An antibody Fv against a bacterial HIT protein

The starting design was an antibody Fv set against a loop-rich surface of the cell-cycle regulation histidine triad (HIT) protein from Bacillota. Nothing here was measured: all structures and binding outcomes were computed.

Target: MSNNDNCVFCNPENEKRQNEILSNESCIFFQMPQEILIGSGLIVPRRHRVNVFELTDKEWNDTFSLVKEVKEHLDRLHNPDGYNLQWNTNGAAGQHLFHSHLHVIPRFVDEPLVGKDLRSFLGKEDNRRKSVV

Starting design: VH: QVQLVQSGAEVKKPGSSVKVSCKASGGSIRYSAIHWVRQAPGQGLEYLGYILFYEGFANYNEKFKGRVTITADKSTSTAYMELSSLRSEDTAVYYCARSNSNTDDYGIDYWGQGTMVTVSS VL: DVVMTQSPLSLPVTLGQPASISCRSSQSLLNEFGNYALYWFQQRPGQSPRRLIYKASNRFSGVPDRFSGSGSGTDFTLKISRVEAEDVGVYYCMQAVEFPFTFGQGTKLEIK

Predicted starting complex, target first:
């Protein structure tokens, strides 16, 4: 296998259930079937960038423009009560697909975890760093 | 085709350590994870952890976190797994395996030949 | 940890007959990219495991078409349409949706 031949964002035809929903010059919003996070999807650059910090200024600006279009689209379809927007960068933050992707996650007031965010889980005492004195 | 070649069999005493190497060849592993899996005689597969070659991040099954260290040498395309404080129940074949992180998950596509580690008292 | 349960654990099969192996997970294996992170491996006697199926239903290159995978959610199946002598070995499913990744117990396929 070559370096980028199997990247599902560089070669979207390799994943048949992945749908291109919206796009602009530098970026695409993809969605996959969802069982729990209804309406969620990913904004990715067309070029293979490992993480958000490798985006060019153009790609960064296009990401911001596209997320606004995505929000309007998801508002019409699902009427969510809020959103999480999230990149996971590097393995320590849970990244395991090395093509930059911004998670767009609609949130609803009837969720059991309503009002919970990433800090609610990571900021617990059992996550205290073991090597910091 | 990526090939994974592991270091040779080892016989160890209880309380000592073993370090198994896994050298990749035949393709780029920049966007690869190297997984470590073991199999005790007559038993199933048990997952130890992985390392991401791109950045050197290793993640460990909590069952082994205090005793396992996984590292990588990018210049030689080699991953290492070190298991310390060996006990007789650590007697197993230790496998390395690769997944291509350019795909959307950790699907293992190539396995090393295995390294038998025998811990005898 | 996600628990992976295979059945049967021992599968004697008459040569040329079909075989079916079930793998059930304790939670959905649907990942954030919309794929089922479920994999099948074959381990022939005395050999290392080798790849068979990725993402529940896709054969790796070089895997005979008598092998097929199916399933969704928590229930997955590996089928061999006509068992051949070289298919003897232990078959494992693996999930890669949640760390630590976990294997089923293995299914030992033997010729009667």
């Amino acid at each position: 296998m070559s370096n980028n031949d199997n990247c599902v964002f560089c070669n979207p035809e390799n994943e048949k259930r992945q749908n291109e929903i919206l796009s602009n010059e530098s970026c695409i919003f993809f969605q996959m079937p969802q069982e729990i996070l209804i309406g969620s999807g990913l904004i990715v650059p067309r070029r293979h960038r490992v993480n958000v910090f490798e985006l060019t200024d153009k790609e960064w600006n296009d990401t911001f423009s596209l997320v606004k279009e995505v929000k309007e689209h998801l508002d019409r379809l699902h009427n969510p009560d809020g959103y999480n927007l999230q990149w996971n960068t590097n393995g320590a933050a849970g990244q395991h697909l090395f093509h930059s992707h911004l998670h767009v996650i609609p949130r609803f007031v009837d969720e059991p975890l309503v009002g919970k965010d990433l800090r609610s889980f990571l900021g617990k005492e059992d996550n205290r760093r073991k090597s910091v004195v | 085709q990526v090939q994974l070649v592991q270091s040779g069999a080892e016989v160890k005493k209880p309380g000592s350590s073993v370090k198994v190497s896994c050298k990749a060849s035949g393709g780029s592993i920049r966007y690869s994870a190297i997984h470590w899996v073991r199999q005790a005689p007559g038993q199933g597969l048990e997952y130890l952890g992985y390392i991401l070659f791109y950045e050197g991040f290793a993640n460990y099954n909590e069952k082994f976190k205090g005793r396992v260290t996984i590292t990588a040498d990018k210049s030689t395309s080699t991953a290492y797994m070190e298991l310390s404080s060996l006990r007789s129940e650590d007697t197993a074949v230790y496998y390395c395996a690769r997944s291509n992180s350019n795909t959307d998950d950790y699907g293992i596509d190539y396995w090393g030949q295995g390294t038998m580690v025998t811990v005898s008292s | 940890d996600v628990v992976m349960t295979q059945s049967p654990l021992s599968l004697p099969v008459t040569l040329g007959q079909p075989a079916s192996i079930s793998c059930r997970s304790s939670q959905s294996l649907l990942n954030e990219f919309g794929n089922y992170a479920l994999y099948w491996f074959q381990q022939r006697p005395g050999q290392s495991p080798r790849r068979l199926i990725y993402k529940a239903s896709n054969r790796f290159s070089g895997v005979p078409d008598r092998f097929s995978g199916s399933g969704s959610g928590t229930d997955f199946t590996l089928k061999i349409s006509r068992v051949e002598a070289e298919d003897v070995g232990v078959y494992y499913c693996m999930q890669a949706v949640e760390f630590p990744f976990t294997f089923g117990q293995g299914t030992k396929l033997e010729i009667k």

I numbered residues sequentially along each chain, without an antibody scheme. Heavy-chain Y31, L52 and S101 gathered around target F98, while heavy-chain E55 and F57 lay along target N90 to A92. Heavy-chain N102 reached target C7, and heavy-chain Y106 rested on target H96. Light-chain F33 sat against target L42, L97 and H101, and light-chain Y36 hydrogen-bonded to target E35. Each step mutated the best design so far, which I call the reference.

Step 1. Light-chain N35F brought a predicted decline in affinity from the reference. The asparagine had only grazed target R17 and M32. The mutant could not be placed reliably, so its contacts offered no explanation.

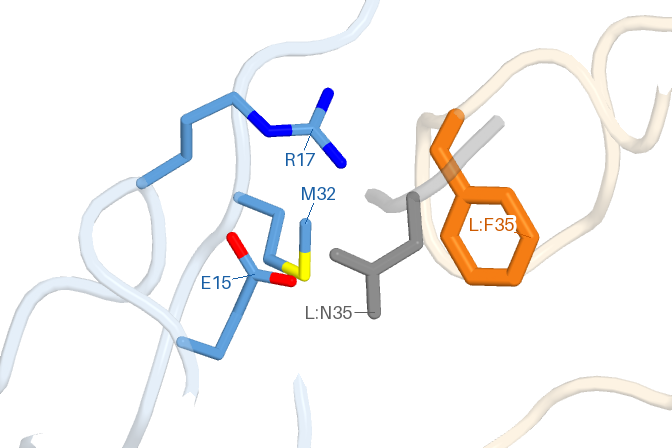
Light-chain N35F is shown with target E15, R17 and M32, with the old side chain gray, the new one orange and target residues blue. Dashes in these pictures mark polar contacts in a single prediction; the text counts only contacts that most of the models share.

Step 2. The binder carrying light-chain E32A underperformed the reference in computed binding. The glutamate had leaned on target H103. Alanine may have been too short to reach it, though no dependable pose emerged to check this.

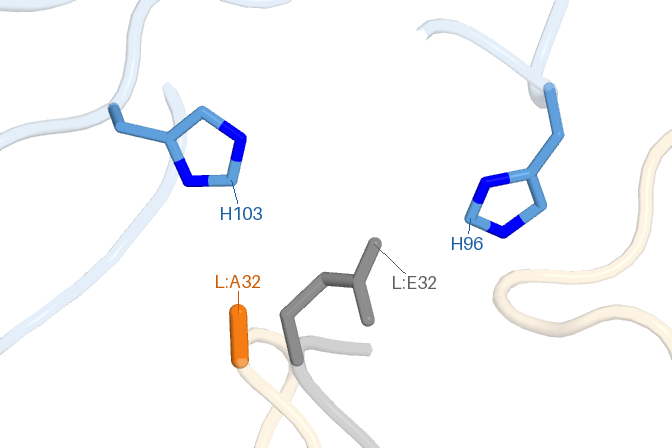
Light-chain E32A is shown with target H96 and H103.

Step 3. I'd call heavy-chain D104I a loser for predicted binding, by a wide margin. The aspartate had merely brushed target H96 and L97, and the mutant's placement was uncertain. Such light contact did not explain so large a drop.

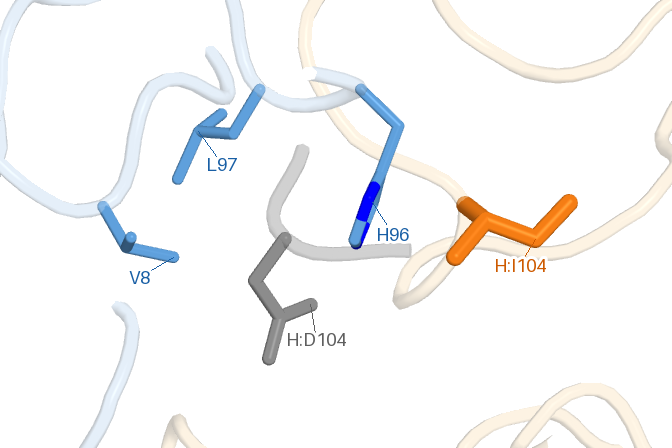
Heavy-chain D104I is laid onto the earlier pose, with target V8, H96 and L97.

Step 4. Carrying heavy-chain N102S and light-chain F33I/N35I, the design was predicted to bind more weakly than the reference. Heavy-chain N102 had touched target C7 and hydrogen-bonded to the target N3 backbone, while light-chain F33 had covered a largely hydrophobic patch. Losing either could have hurt, but with combined mutations and no trustworthy pose, I could not assign blame.

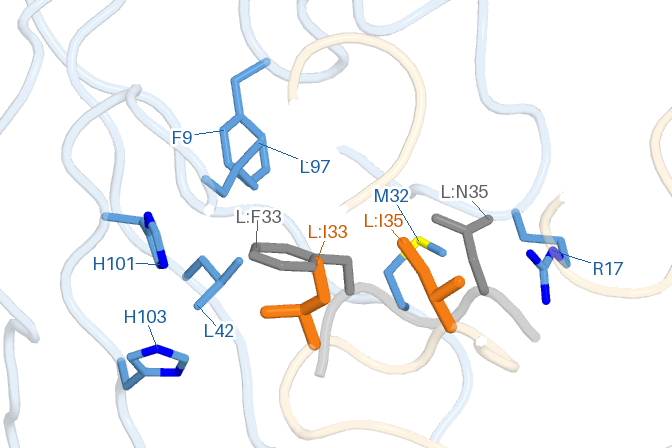
Light-chain F33I/N35I is shown with target residues including R17, M32, L42, L97 and H101.

Step 5. Per the model, heavy-chain F57Q/T103L probably impaired recognition of the target. The pair removed a ring from target G91 and A92 and enlarged a side chain that had skimmed target N6 and L97. Where the replacements sat remained unresolved.

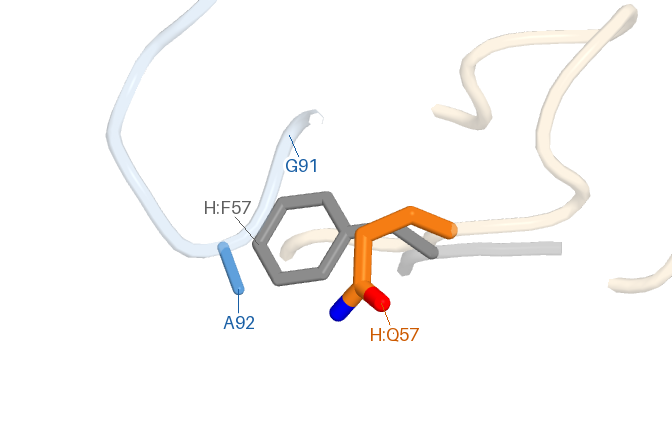
Heavy-chain F57Q is shown with target G91 and A92.

Step 6. Heavy-chain F57L with light-chain L30D lowered predicted affinity. Light-chain L30 had rested against target E35, so aspartate there may have been repelled. The heavy-chain ring was also gone again, and no reliable structure helped separate the effects.

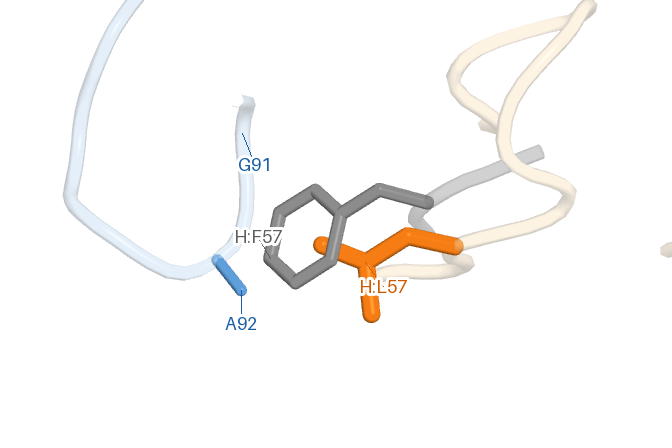
Heavy-chain F57L is shown with target G91 and A92.

Step 7. The binder with heavy-chain F57Y/S101M fell short of the reference in modelled binding. This kept a ring at the position facing target G91 and A92 but added a hydroxyl, and lengthened the residue beside target F98. Without a convincing pose, the cause stayed open.

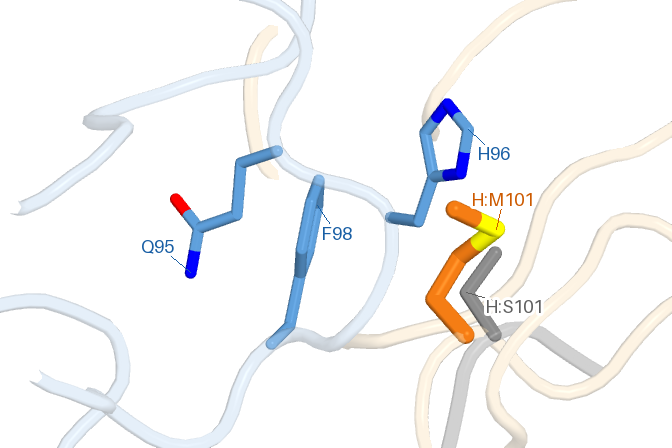
Heavy-chain S101M is shown with target Q95, H96 and F98.

Step 8. I'd count heavy-chain L52Y with light-chain E32R as a predicted loss. The leucine had met target F98, and the glutamate target H103. Extra bulk or reversed charge might have been responsible, but the new contacts were uncertain. The starting design remained the reference.

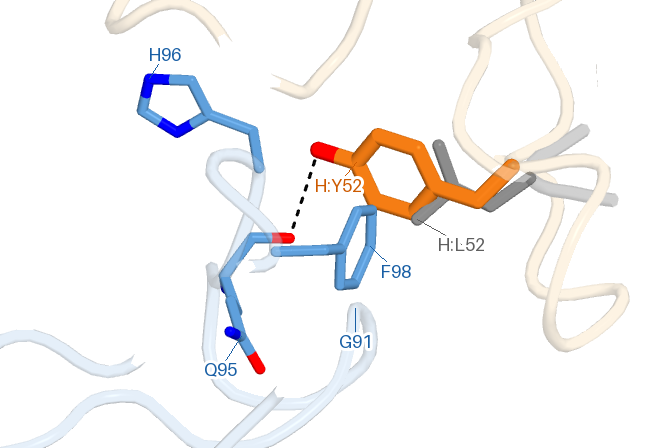
Heavy-chain L52Y is shown with target G91, Q95, H96 and F98.

Step 9. Carrying heavy-chain N102L, the design was predicted to bind more strongly, and it became the reference. Leucine gave up the hydrogen bond to target N3, kept target C7 and reached target F98. Its backbone hydrogen-bonded to that of target V8, and heavy-chain T103 settled against V8 too. I inferred that a nonpolar side chain suited the space between the cysteine and the aromatic ring, helping the loop to seat.

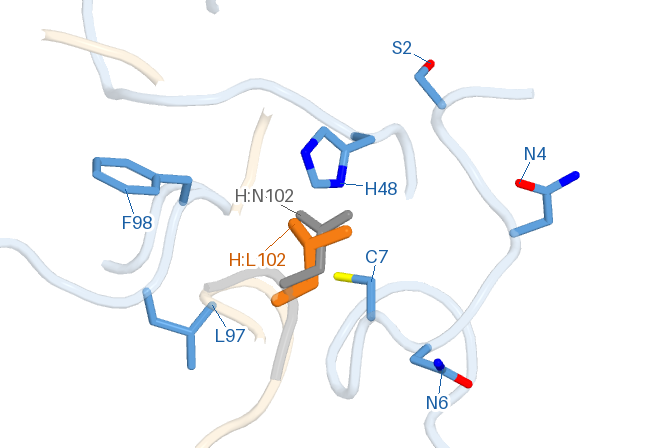
Heavy-chain N102L is shown with target residues including N4, C7 and F98.

Step 10. Per the model, heavy-chain L102V with light-chain N58Y probably impaired recognition severely. Valine kept leucine's contacts and added target H48, and tyrosine hydrogen-bonded to target E15 where asparagine had no steady partner. Heavy-chain T103 lost target V8, but the contacts hardly explained a decline this large.

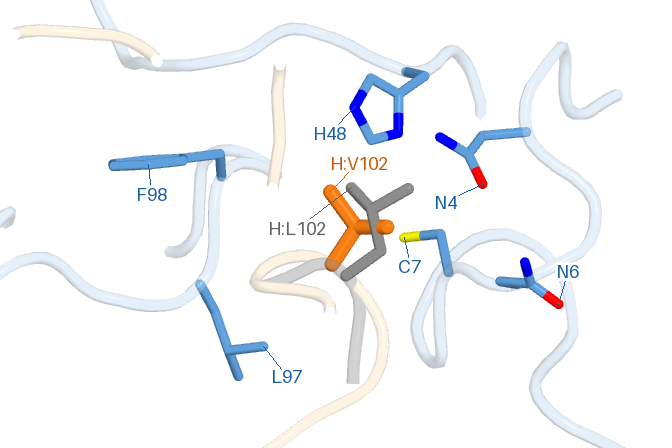
Heavy-chain L102V is shown with target residues including C7, H48 and F98.

Step 11. Heavy-chain Y31F/E55D improved predicted affinity, and both mutations were carried forward. Phenylalanine kept target V50 and F98 and added H48. Aspartate preserved the contact with target N90 and the hydrogen bond to the G91 backbone, although light-chain F33 lost target H96. A less polar ring or a shorter, less flexible acid could have helped; neither was tested alone.

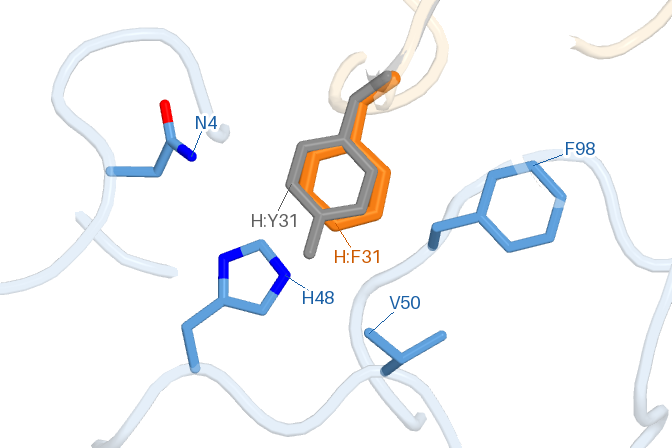
Heavy-chain Y31F is shown with target N4, H48, V50 and F98.

Step 12. The binder carrying heavy-chain F57E and light-chain F33Y underperformed the reference in predicted binding. Glutamate still lay on target G91 and A92, while tyrosine gained a hydrogen bond to target H101 and lost target F9. The new bond perhaps failed to repay the cost of shielding polar groups from water.

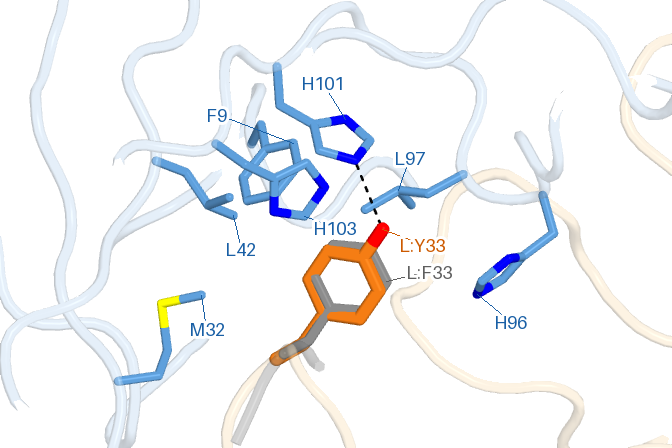
Light-chain F33Y is shown with target residues including F9, L42, L97 and H101.

Step 13. I'd call heavy-chain S101Q with light-chain N31D/N58D a predicted winner, and all three entered the reference. Glutamine retained serine's packing and backbone hydrogen bond with target F98, and was long enough to bond to the target H96 backbone. Light-chain E32 also gained a hydrogen bond to H96, and light-chain F33 traded target F9 for H96. The light-chain asparagines had lacked steady contacts; D31 now grazed target Q34, and D58 sat near the similarly charged target E15. Glutamine thus seemed a plausible contributor, but its effect was not isolated.

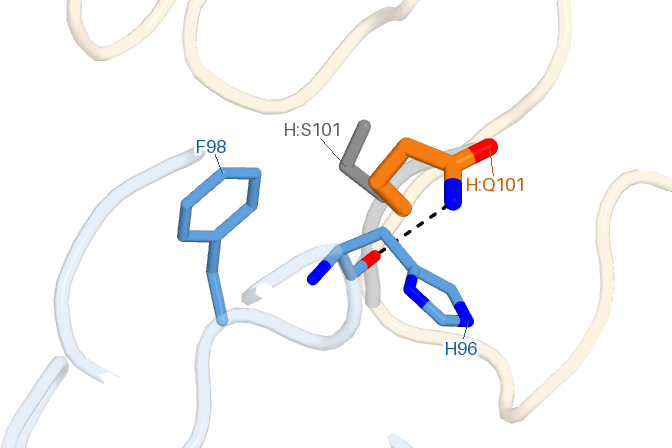
Heavy-chain S101Q is shown with target H96 and F98.

Step 14. Carrying light-chain E32T/Y36H, the design was expected to bind more weakly than the reference. The glutamate's hydrogen bond to target H96 and the tyrosine's to target E35 both disappeared, possibly because the replacements were shorter. A bond from the threonine's backbone to target Q34, and light-chain K55 meeting target R17, apparently did not compensate.

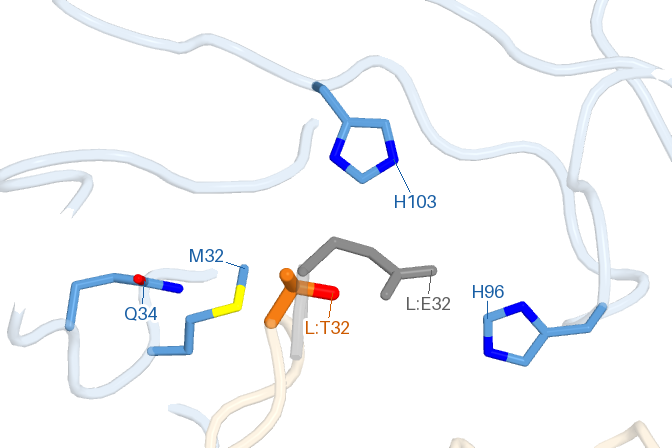
Light-chain E32T is shown with target M32, Q34, H96 and H103.

Step 15. Per the model, heavy-chain T103W probably impaired recognition. Threonine had made only glancing contact, whereas tryptophan pressed against target V8, F9, F30, M32 and others, and hydrogen-bonded to target Q18. However, heavy-chain Q101 exchanged its bonds to target H96 and F98 for one to V8, and heavy-chain D55 lost target N90. The large ring seemed to win its contacts by displacing more useful ones.

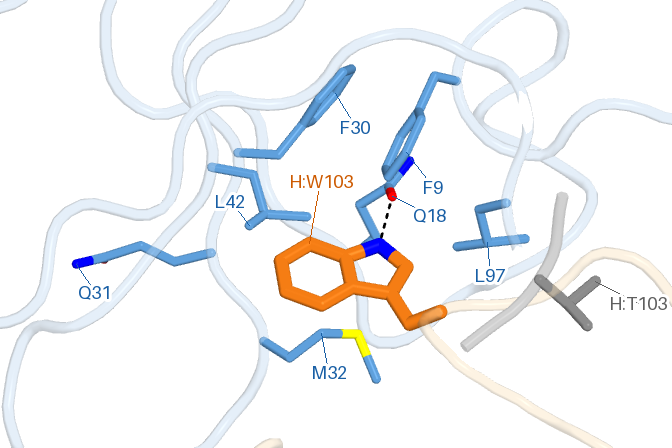
Heavy-chain T103W is shown with the old binder laid onto the new pose, among target residues including F9, Q18, F30 and M32.

Step 16. Heavy-chain D55L caused a steep decline in predicted affinity. Leucine kept target N90 and reached F98, but could not replace aspartate's hydrogen bond to the target G91 backbone. Heavy-chain Y54 also lost target F98, and light-chain E32 its bond to target H96. Both acids tried here had bonded to G91, suggesting that the site favored an acceptor.

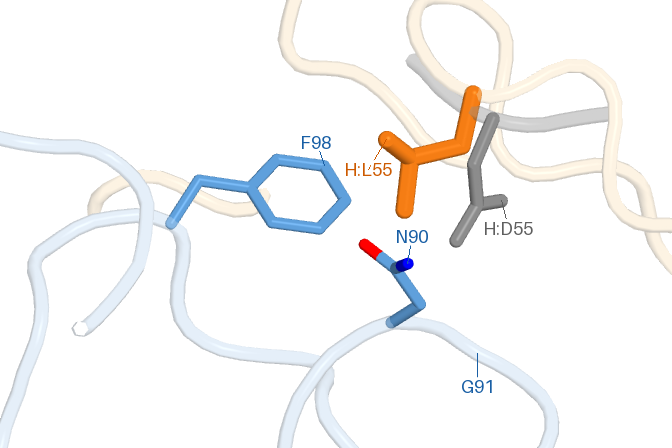
Heavy-chain D55L is shown with target N90, G91 and F98.

Step 17. The binder with heavy-chain F31Y/L102Y fell far below the reference in computed binding. Heavy-chain Y31 kept target F98 but lost V50, while heavy-chain Y102 kept only target C7, giving up N4, F98 and the backbone bond to V8. Light-chain E32 and F33 also let go of target H96. Because heavy-chain Y31 had reached V50 in the starting design, I suspected crowding at position 102, though this pair could not prove it.

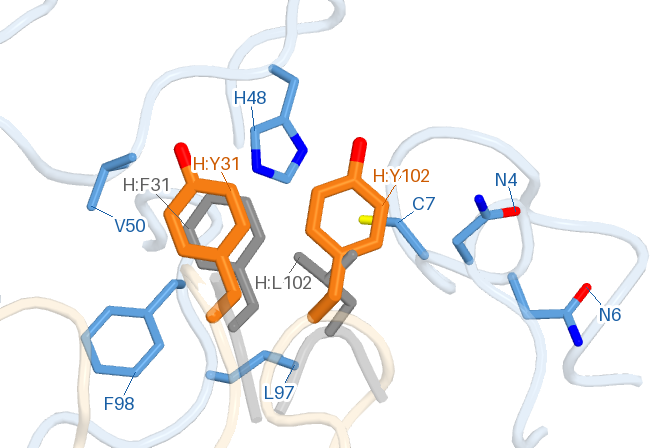
Heavy-chain F31Y/L102Y is shown with target residues including N4, C7, V50 and F98.

The best design overall came from step 13. It carried heavy-chain Y31F/E55D/S101Q/N102L and light-chain N31D/N58D, had a confidently modelled interface, and was predicted to bind far better than the start.

Final design: VH: QVQLVQSGAEVKKPGSSVKVSCKASGGSIRFSAIHWVRQAPGQGLEYLGYILFYDGFANYNEKFKGRVTITADKSTSTAYMELSSLRSEDTAVYYCARSNQLTDDYGIDYWGQGTMVTVSS VL: DVVMTQSPLSLPVTLGQPASISCRSSQSLLDEFGNYALYWFQQRPGQSPRRLIYKASDRFSGVPDRFSGSGSGTDFTLKISRVEAEDVGVYYCMQAVEFPFTFGQGTKLEIK

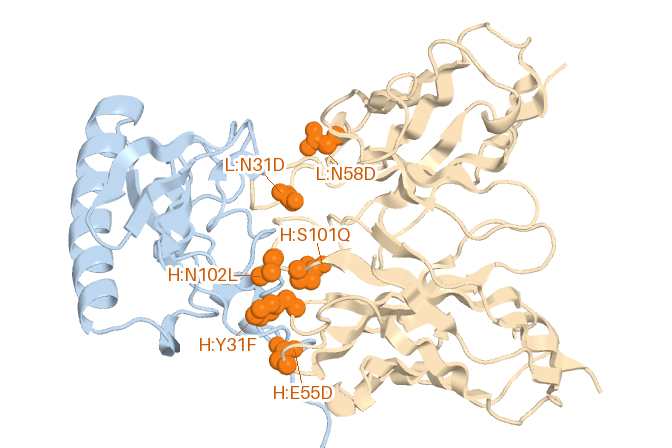
The final complex is shown with the target pale blue, the binder pale orange and side chains that differ from the start as orange spheres.

So what did this target want? The predictions favored nonpolar packing around target F98, supplied by heavy-chain F31, L52, Y54 and L102, with leucine at 102 the only gain demonstrated alone. They favored polar groups that reached the target backbone, an acid at heavy-chain 55 for G91 and probably glutamine at heavy-chain 101 for H96. They also favored keeping heavy-chain D104 and light-chain E32 and N35. On the weaker evidence of combined mutations, the same held for the rings of heavy-chain F57 and light-chain F33 and Y36.

The changes to avoid were hydrophobic replacements at heavy-chain 55 and 104 or light-chain 35, a short side chain at light-chain 32, and large rings at heavy-chain 103 and possibly 102. In these predictions, extra contact was no guarantee of stronger binding, especially when hydrogen bonds to target G91, H96 and F98 were lost along the way.